Designing a nanobody against a NinX family protein

The starting design was a 121-residue nanobody (VHH) modelled against a NinX family phage protein from Chromobacterium haemolyticum. All structures and outcomes here came from calculation, and none was measured in the laboratory.

Target sequence: MEMNGIETPTLTGAALDYAVAVASGQKNPQPGLDGGCVVSHGHTLHRFCPSTEWAHGGPLLDKFAVSVTPLSDAQWRAEEFITHETALGDEYLVATMRCIVMAELGQIVKVPEQLCRRDST

Starting nanobody: EVQLVESGGGLVQAGGFLRLSCELRGSTFGDSIFAWFRQAPGKEREFVAGMSWSTRYAEFVKGRFTISRDNAKSTVYLQMSSLKPEDTAIYFCARKPRATYDSSGRSRVYWGRGTQVTVSS

The predicted pose of the binder on its target:
Amino acid sequence: MEMNGIETPTLTGAALDYAVAVASGQKNPQPGLDGGCVVSHGHTLHRFCPSTEWAHGGPLLDKFAVSVTPLSDAQWRAEEFITHETALGDEYLVATMRCIVMAELGQIVKVPEQLCRRDST
Amino acid sequence: EVQLVESGGGLVQAGGFLRLSCELRGSTFGDSIFAWFRQAPGKEREFVAGMSWSTRYAEFVKGRFTISRDNAKSTVYLQMSSLKPEDTAIYFCARKPRATYDSSGRSRVYWGRGTQVTVSS
């Protein structure tokens, strides 16, 4: 599986979801058939969308010590309690998930090439 | 049985300096995230310095403190200079292993017992 290095502050969509899966210890994170991130639950693969789905992202809010502050109507700042690593996002979950990835994996993360492409039309 | 052992605290006159040490025992030093916090009587514990993919300092540090590590000794340091009475507090070392997804599912943070720093005027 071919991997690309991506700057954590720029992660979005499925690439961000994959990085979160790695950072949070999800089992067997990988590209799904539809270009999203999937993870293993038992013997089945499930969509993992913590950056856009509150049902997926909410449990991670409980597990990671991240604070989130609105900077404007369209921008949020997240900060990790231990390291004071920070991230920005245009949505609460995006800022939070980037911050988790920044704190756990750092400034650059490896993401499957399939999740980095944005040319589907 | 992961332990963080702080040392190097004590009584010092204003303008003086101290070097705090935090030794990690019972685990791999590796790529762990380390930070120093402090707590004065009647105050909440507050961030002082963090070492992750970069170093970060609380604004009140203003260049007076430096966080560093010695991998061979499994030790993190806080070099403090130009100490002020306001710096009087118990100083705690914190450690967060990277990519933690053990049995709790919660992000693990290990705290030392603290070392007292008292700055007399």

Residues are numbered sequentially along each chain, without an antibody numbering scheme. The nanobody sat over the target loop F81, I82 and T83, covering it with I33 and A35 of CDR1, V109 of CDR3, and the framework aromatics F37, F47 and W111. In CDR2, S52 and R56 met the target strand at H84 and E85, while W53 lay against target L105 and G106. In CDR3, K96 formed salt bridges with target E80 and E104, and S107 rested on target F64.

Each round substituted nanobody residues in the best design so far, called the parent, and compared the variant with it.

1. The first round combined R56Q+Y101M+R106E. R56 in CDR2 had packed against target H84, hydrogen-bonded to its backbone and formed a salt bridge with E85. In CDR3, Y101 had no persistent contact and R106 grazed target K63. Predicted affinity was essentially unchanged, and the parent was kept. Q56 packed against target E85 and hydrogen-bonded to it, while M101 and E106 made no lasting contact. Nanobody W53 gained hydrogen bonds to the target backbone at E104 and L105. These new bonds may have made up for the lost salt bridge.

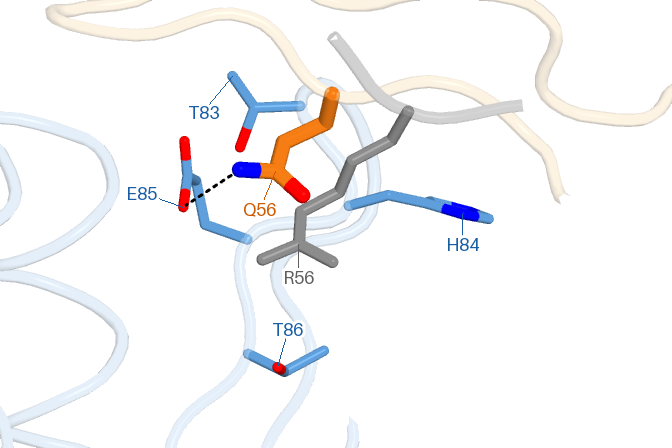
R56Q beside target T83, H84, E85 and T86, with the old side chain in gray, the new one in orange and target residues in blue. Throughout, dashed lines are the polar contacts of just the one model drawn; the text goes by what most predictions agree on, which may be fewer bonds.

2. R98L replaced a CDR3 arginine that brushed target A103 through G106. The variant ranked about level with the parent and was set aside. L98 settled against target G106, but nanobody K96 lost its salt bridge with target E80, so a small packing gain may have been offset.

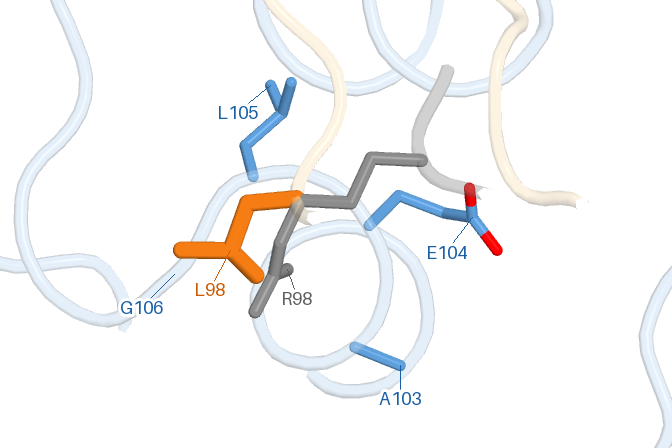
R98L with target A103, E104, L105 and G106.

3. S52M+P97H altered CDR2 and CDR3. S52 had packed against target T83 and E85 and hydrogen-bonded to the latter, while P97 only skimmed target E104. The variant ranked worse and was dropped. It could not be placed reliably on the target, so its contacts were unknown. Methionine may have been too long for the serine's space, although the histidine could also have contributed.

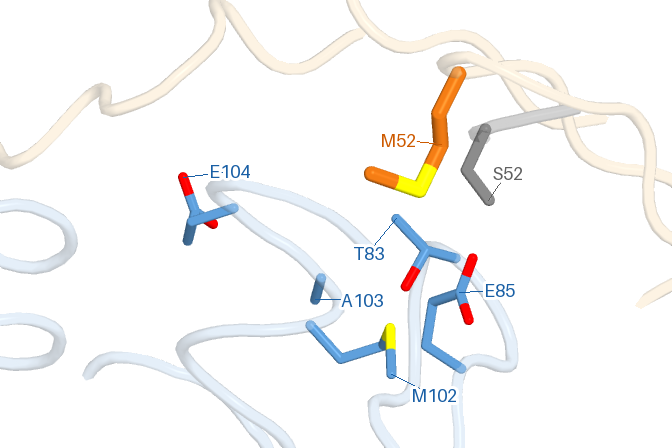
S52M with target T83, E85, M102, A103 and E104.

4. R98K+S107N changed two CDR3 residues: the arginine lying loosely along target A103 through G106, and the serine resting on target F64. The modelled interface held at about the same quality, and the parent stayed. Neither new residue kept a regular contact, which suggested that the original contacts had contributed little.

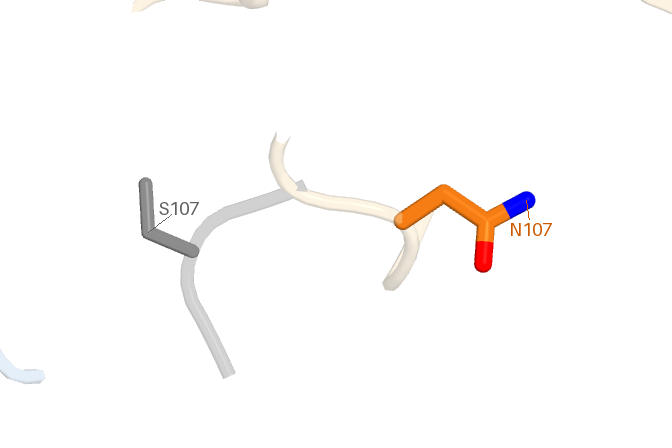
S107N, with the old nanobody laid onto the new pose and no target residue near enough to draw.

5. S52K+R106E replaced the serine against target T83 and E85 and the arginine at the edge of target K63. Predicted affinity was lower, and the variant was discarded. No dependable pose emerged. Because R106E had been tolerated in round 1, suspicion fell on K52. Lysine could in principle pair with target E85, but together with round 3 the result suggested that a long side chain did not fit here.

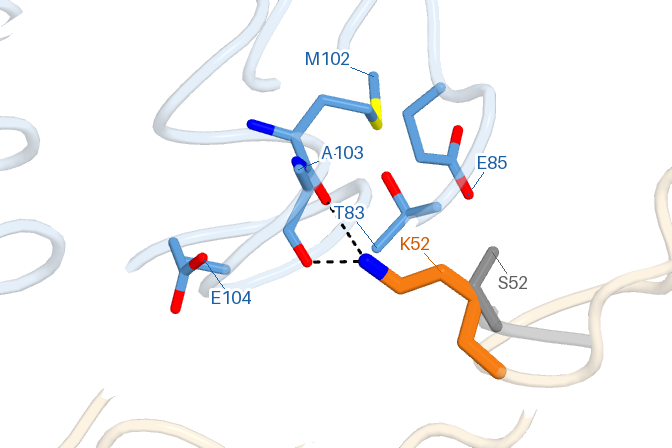
S52K with target T83, E85, M102, A103 and E104.

6. Y101R put a positive charge at a CDR3 position that had no consistent target contact. Predicted affinity hardly moved, and the parent remained. R101 found no partner either. Nanobody W53 gained hydrogen bonds to the target backbone at E104 and L105, and nanobody A99 packed against target F64, without evident benefit. Position 101 appeared to lie outside the interface.

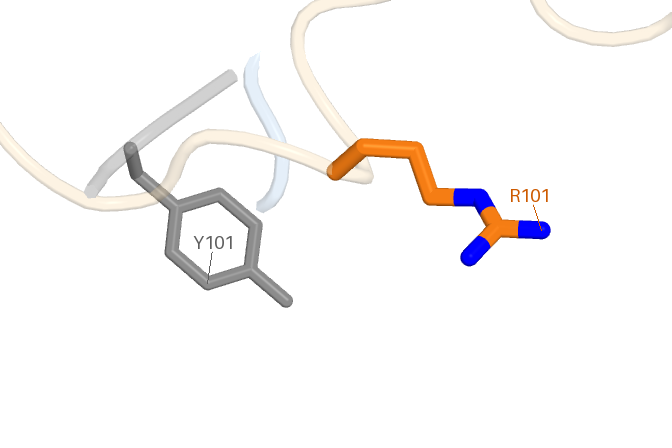
Y101R, with the old nanobody laid onto the new pose and no target residue within drawing range.

7. R98N+S107M revisited the arginine near target A103 through G106 and the serine on target F64. The modelled interface deteriorated sharply, and the variant was rejected. Its pose was too uncertain for contacts to be assigned. Both positions had accepted other residues, so the longer methionine might have crowded the target, or asparagine might have disturbed CDR3. The two effects could not be separated.

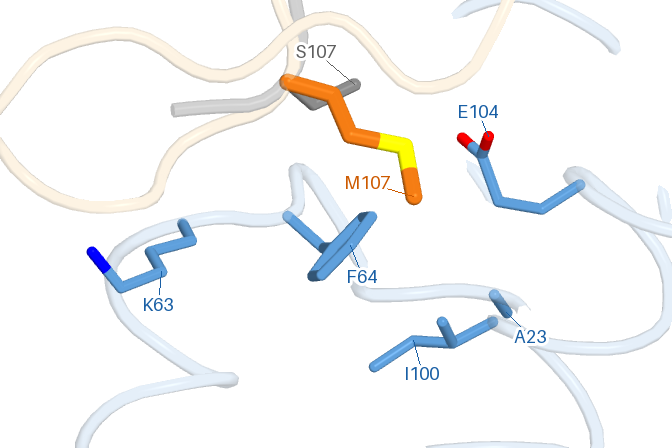
S107M, with the variant laid onto the earlier design's pose, near target A23, K63, F64, I100 and E104.

8. G50S added a small side chain in CDR2, where glycine had made no stable contact. Predicted affinity increased, and the variant became the parent. S50 packed against target T83 and hydrogen-bonded to its backbone, although nanobody R56 no longer packed against target H84. The serine probably filled a small gap and supplied a partner for a backbone polar group in the covered loop.

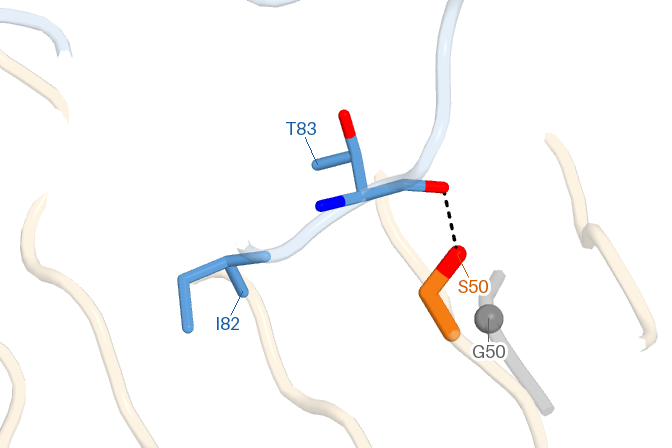
G50S with target I82 and T83.

9. I33V+S52G+A99M changed one residue in each CDR. I33 had packed against target T83, and S52 now only brushed T83 and E85. A99 had rested on target F64, with its backbone hydrogen-bonded to E104. The variant ranked much like the parent and was not adopted. V33 still met target T83, though nanobody F47 no longer did, and G52 had no lasting contact. M99 packed against target A23 and L105 in place of the alanine's contacts. Position 52 thus seemed able to shrink, at least with S50 present.

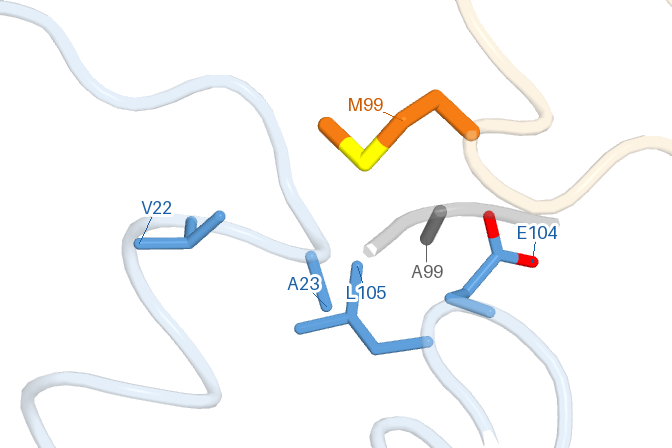
A99M, with the old nanobody laid onto the new pose, near target V22, A23, E104 and L105.

10. T100G removed a CDR3 side chain that had packed against target A23. The modelled interaction was about as strong as before, so the parent was retained. G100 only grazed target G25, and nanobody R56 regained its packing against target H84. The threonine's contact was apparently minor or easily compensated.

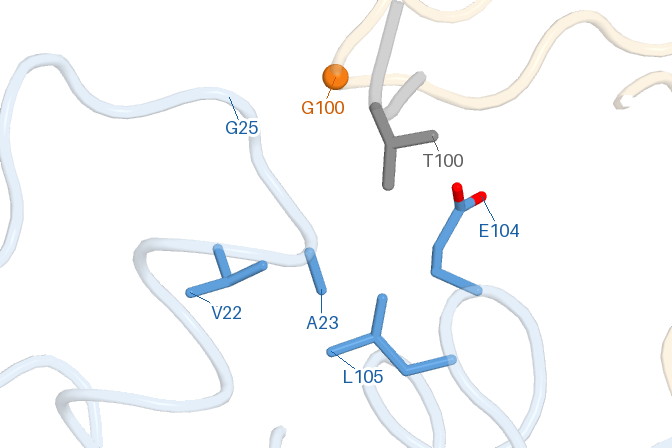
T100G with target V22, A23, G25, E104 and L105.

11. W53G+A99P replaced the CDR2 tryptophan lying on target G106 and the CDR3 alanine that met target F64 and E104. The modelled interaction got weaker, and the variant was abandoned. G53 scarcely reached the target. P99 packed against target K63 and F64 but, lacking an amide hydrogen, lost the backbone bond to E104. Nanobody F37 lost target F81 and K96 lost target E80. New contacts, including a salt bridge from nanobody R98 to target E104, evidently did not compensate. Either substitution could have been responsible.

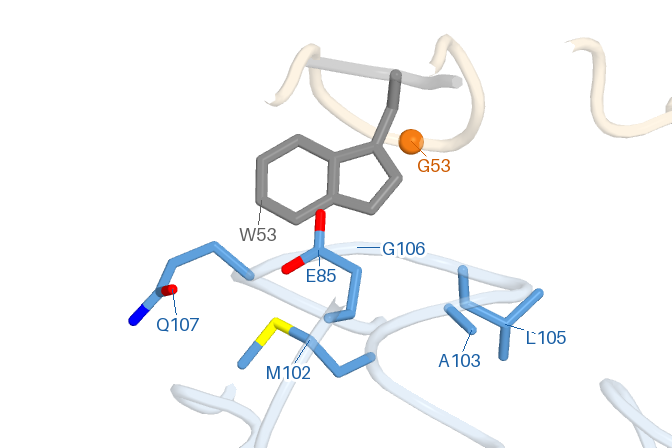
W53G with target E85, M102, A103, L105, G106 and Q107.

12. K96R+S103Q lay within CDR3. K96 had bridged target E80 and E104 and packed against I82, while the backbone of S103 hydrogen-bonded to target K63. The modelled interface improved, and both substitutions passed into the new parent. R96 kept the salt bridges, whereas Q103 only lightly touched target G25 and K63. Arginine's broad guanidinium group may have spanned the glutamates better than lysine's amine, but it was not tested alone.

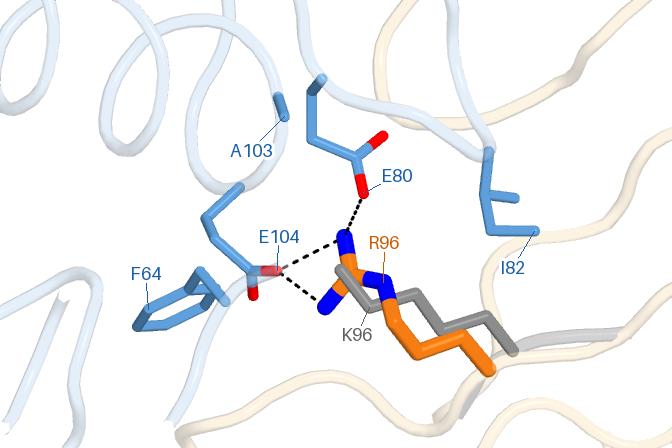
K96R with target F64, E80, I82, A103 and E104.

13. The next pair was W53V+T100I. In this parent, W53 packed along target E104, L105 and G106 and hydrogen-bonded to the E104 backbone, while T100 skimmed target V22, A23 and G25. Predicted affinity was higher, and the pair was carried forward. V53 still covered target L105 and G106, and I100 packed against target G25. Nanobody S104 gained a backbone hydrogen bond to target K63, and R56 again packed against target H84. The two branched, nonpolar side chains may together have let the loops settle more closely.

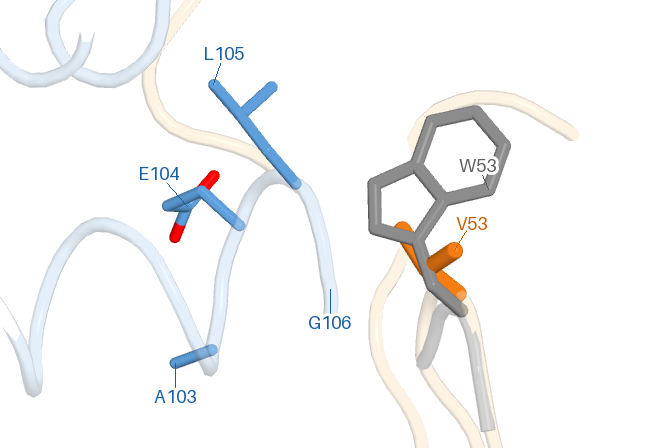
W53V with target A103, E104, L105 and G106.

14. R56Y replaced the CDR2 arginine that packed against target H84 and E85, hydrogen-bonded to the H84 backbone and formed a salt bridge with E85. Predicted affinity decreased steeply, and the parent stood. Y56 kept only the packing against target H84. Glutamine had been tolerated in round 1 while still bonding to target E85, so the position probably needed a flexible polar partner for that glutamate more than a charge as such.

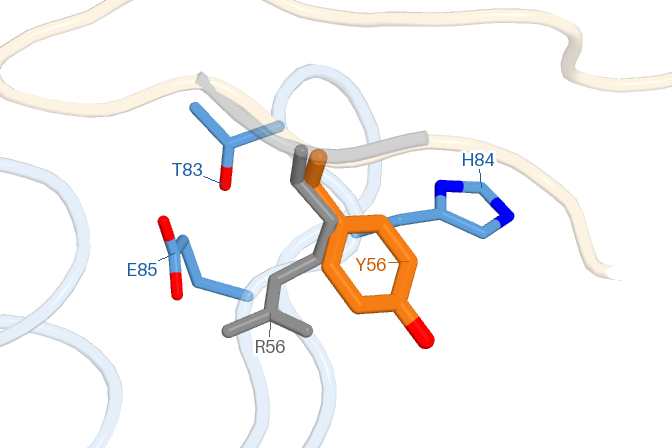
R56Y with target T83, H84 and E85.

15. P97R+R98Y+Q103S changed CDR3 and restored the original serine at 103. P97 and Q103 had no persistent contacts, and R98 hydrogen-bonded to the backbone of target E104. The variant ranked better and became the parent. Y98 packed against target E104, S103 lightly touched target K63, and R97 made no steady contact. Nanobody R56 lost its packing against target H84. The tyrosine ring may have covered the helix well, or removing proline may have relaxed the loop, but the contacts did not single out a cause.

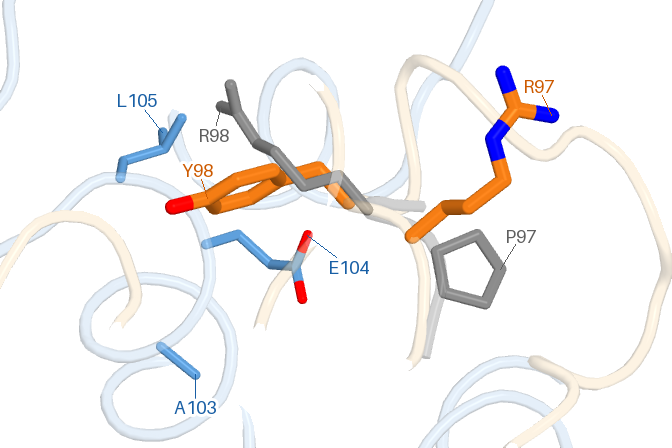
R98Y and P97R with target A103, E104 and L105.

16. A99P was tried alone. The alanine had packed against target S24 and F64, with its backbone hydrogen-bonded to E104. The modelled interaction became much weaker, and the substitution was rejected. P99 had no regular contact. Further along CDR3, D102 and S104 lost their backbone bonds to target K63, and R106 lost its salt bridge with target D62. Methionine had given up the E104 bond in round 9 without a net penalty, so proline's rigid ring probably did further harm by reshaping the loop. It may also have contributed to the decline in round 11.

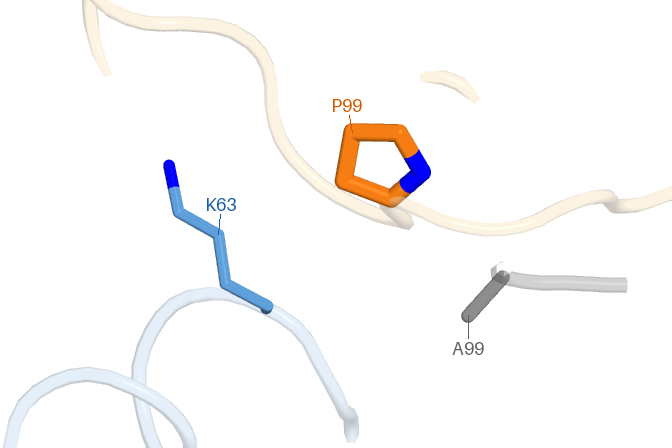
A99P, with the old nanobody laid onto the new pose, near target K63.

17. V53H put a polar ring in place of the CDR2 valine on target L105 and G106. Predicted affinity stayed about the same, and valine was kept. H53 preserved that packing, extended it to target E104 and hydrogen-bonded to the E104 backbone, while nanobody A99 lost contact with target S24. The added hydrogen bond seemed to bring no net advantage.

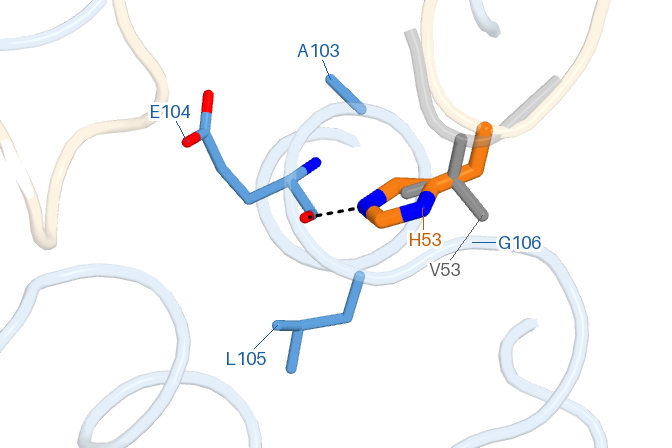
V53H with target A103, E104, L105 and G106.

The best design was the parent established in round 15, carrying G50S+W53V+K96R+P97R+R98Y+T100I. It ranked far better than the start, and its interface was predicted with confidence.

Final nanobody: EVQLVESGGGLVQAGGFLRLSCELRGSTFGDSIFAWFRQAPGKEREFVASMSVSTRYAEFVKGRFTISRDNAKSTVYLQMSSLKPEDTAIYFCARRRYAIYDSSGRSRVYWGRGTQVTVSS

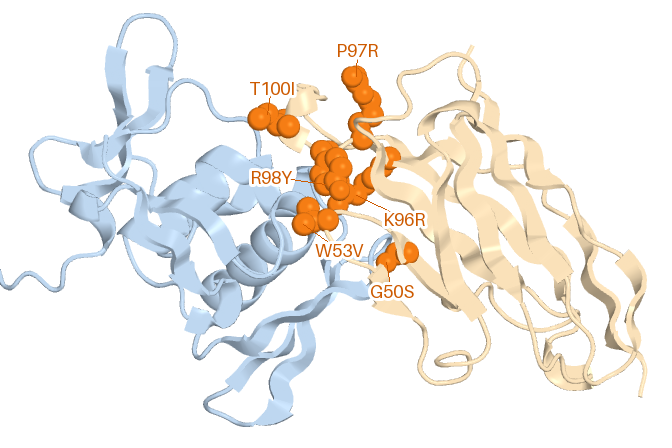
The whole final complex, with the target in pale blue, the nanobody in pale orange and side chains that differ from the start as orange spheres.

Against this target, the predictions favored a largely nonpolar cover for the F81, I82 and T83 loop, supplied by nanobody I33, A35, F37, F47, V109 and W111. A small hydroxyl at nanobody position 50 added a bond to the target T83 backbone, and was the only substitution shown to help on its own. Around this core, the target's acidic residues were met by complementary nanobody side chains: R96 for E80 and E104, R56 and S54 for E85, and R106 for D62.

The best-ranked design also placed a modest side chain at nanobody position 53, valine or equally histidine, against target L105 and G106, and tyrosine at 98 against target E104. Its CDR3 backbone bonded to target E104 through A99 and to target K63 through D102, S104 and S107, while position 101 appeared free to vary. The predictions argued most clearly against proline at nanobody position 99 and tyrosine at 56. Less certainly, since these came in combination, they disfavored long side chains at 52 and the pairing of asparagine at 98 with methionine at 107.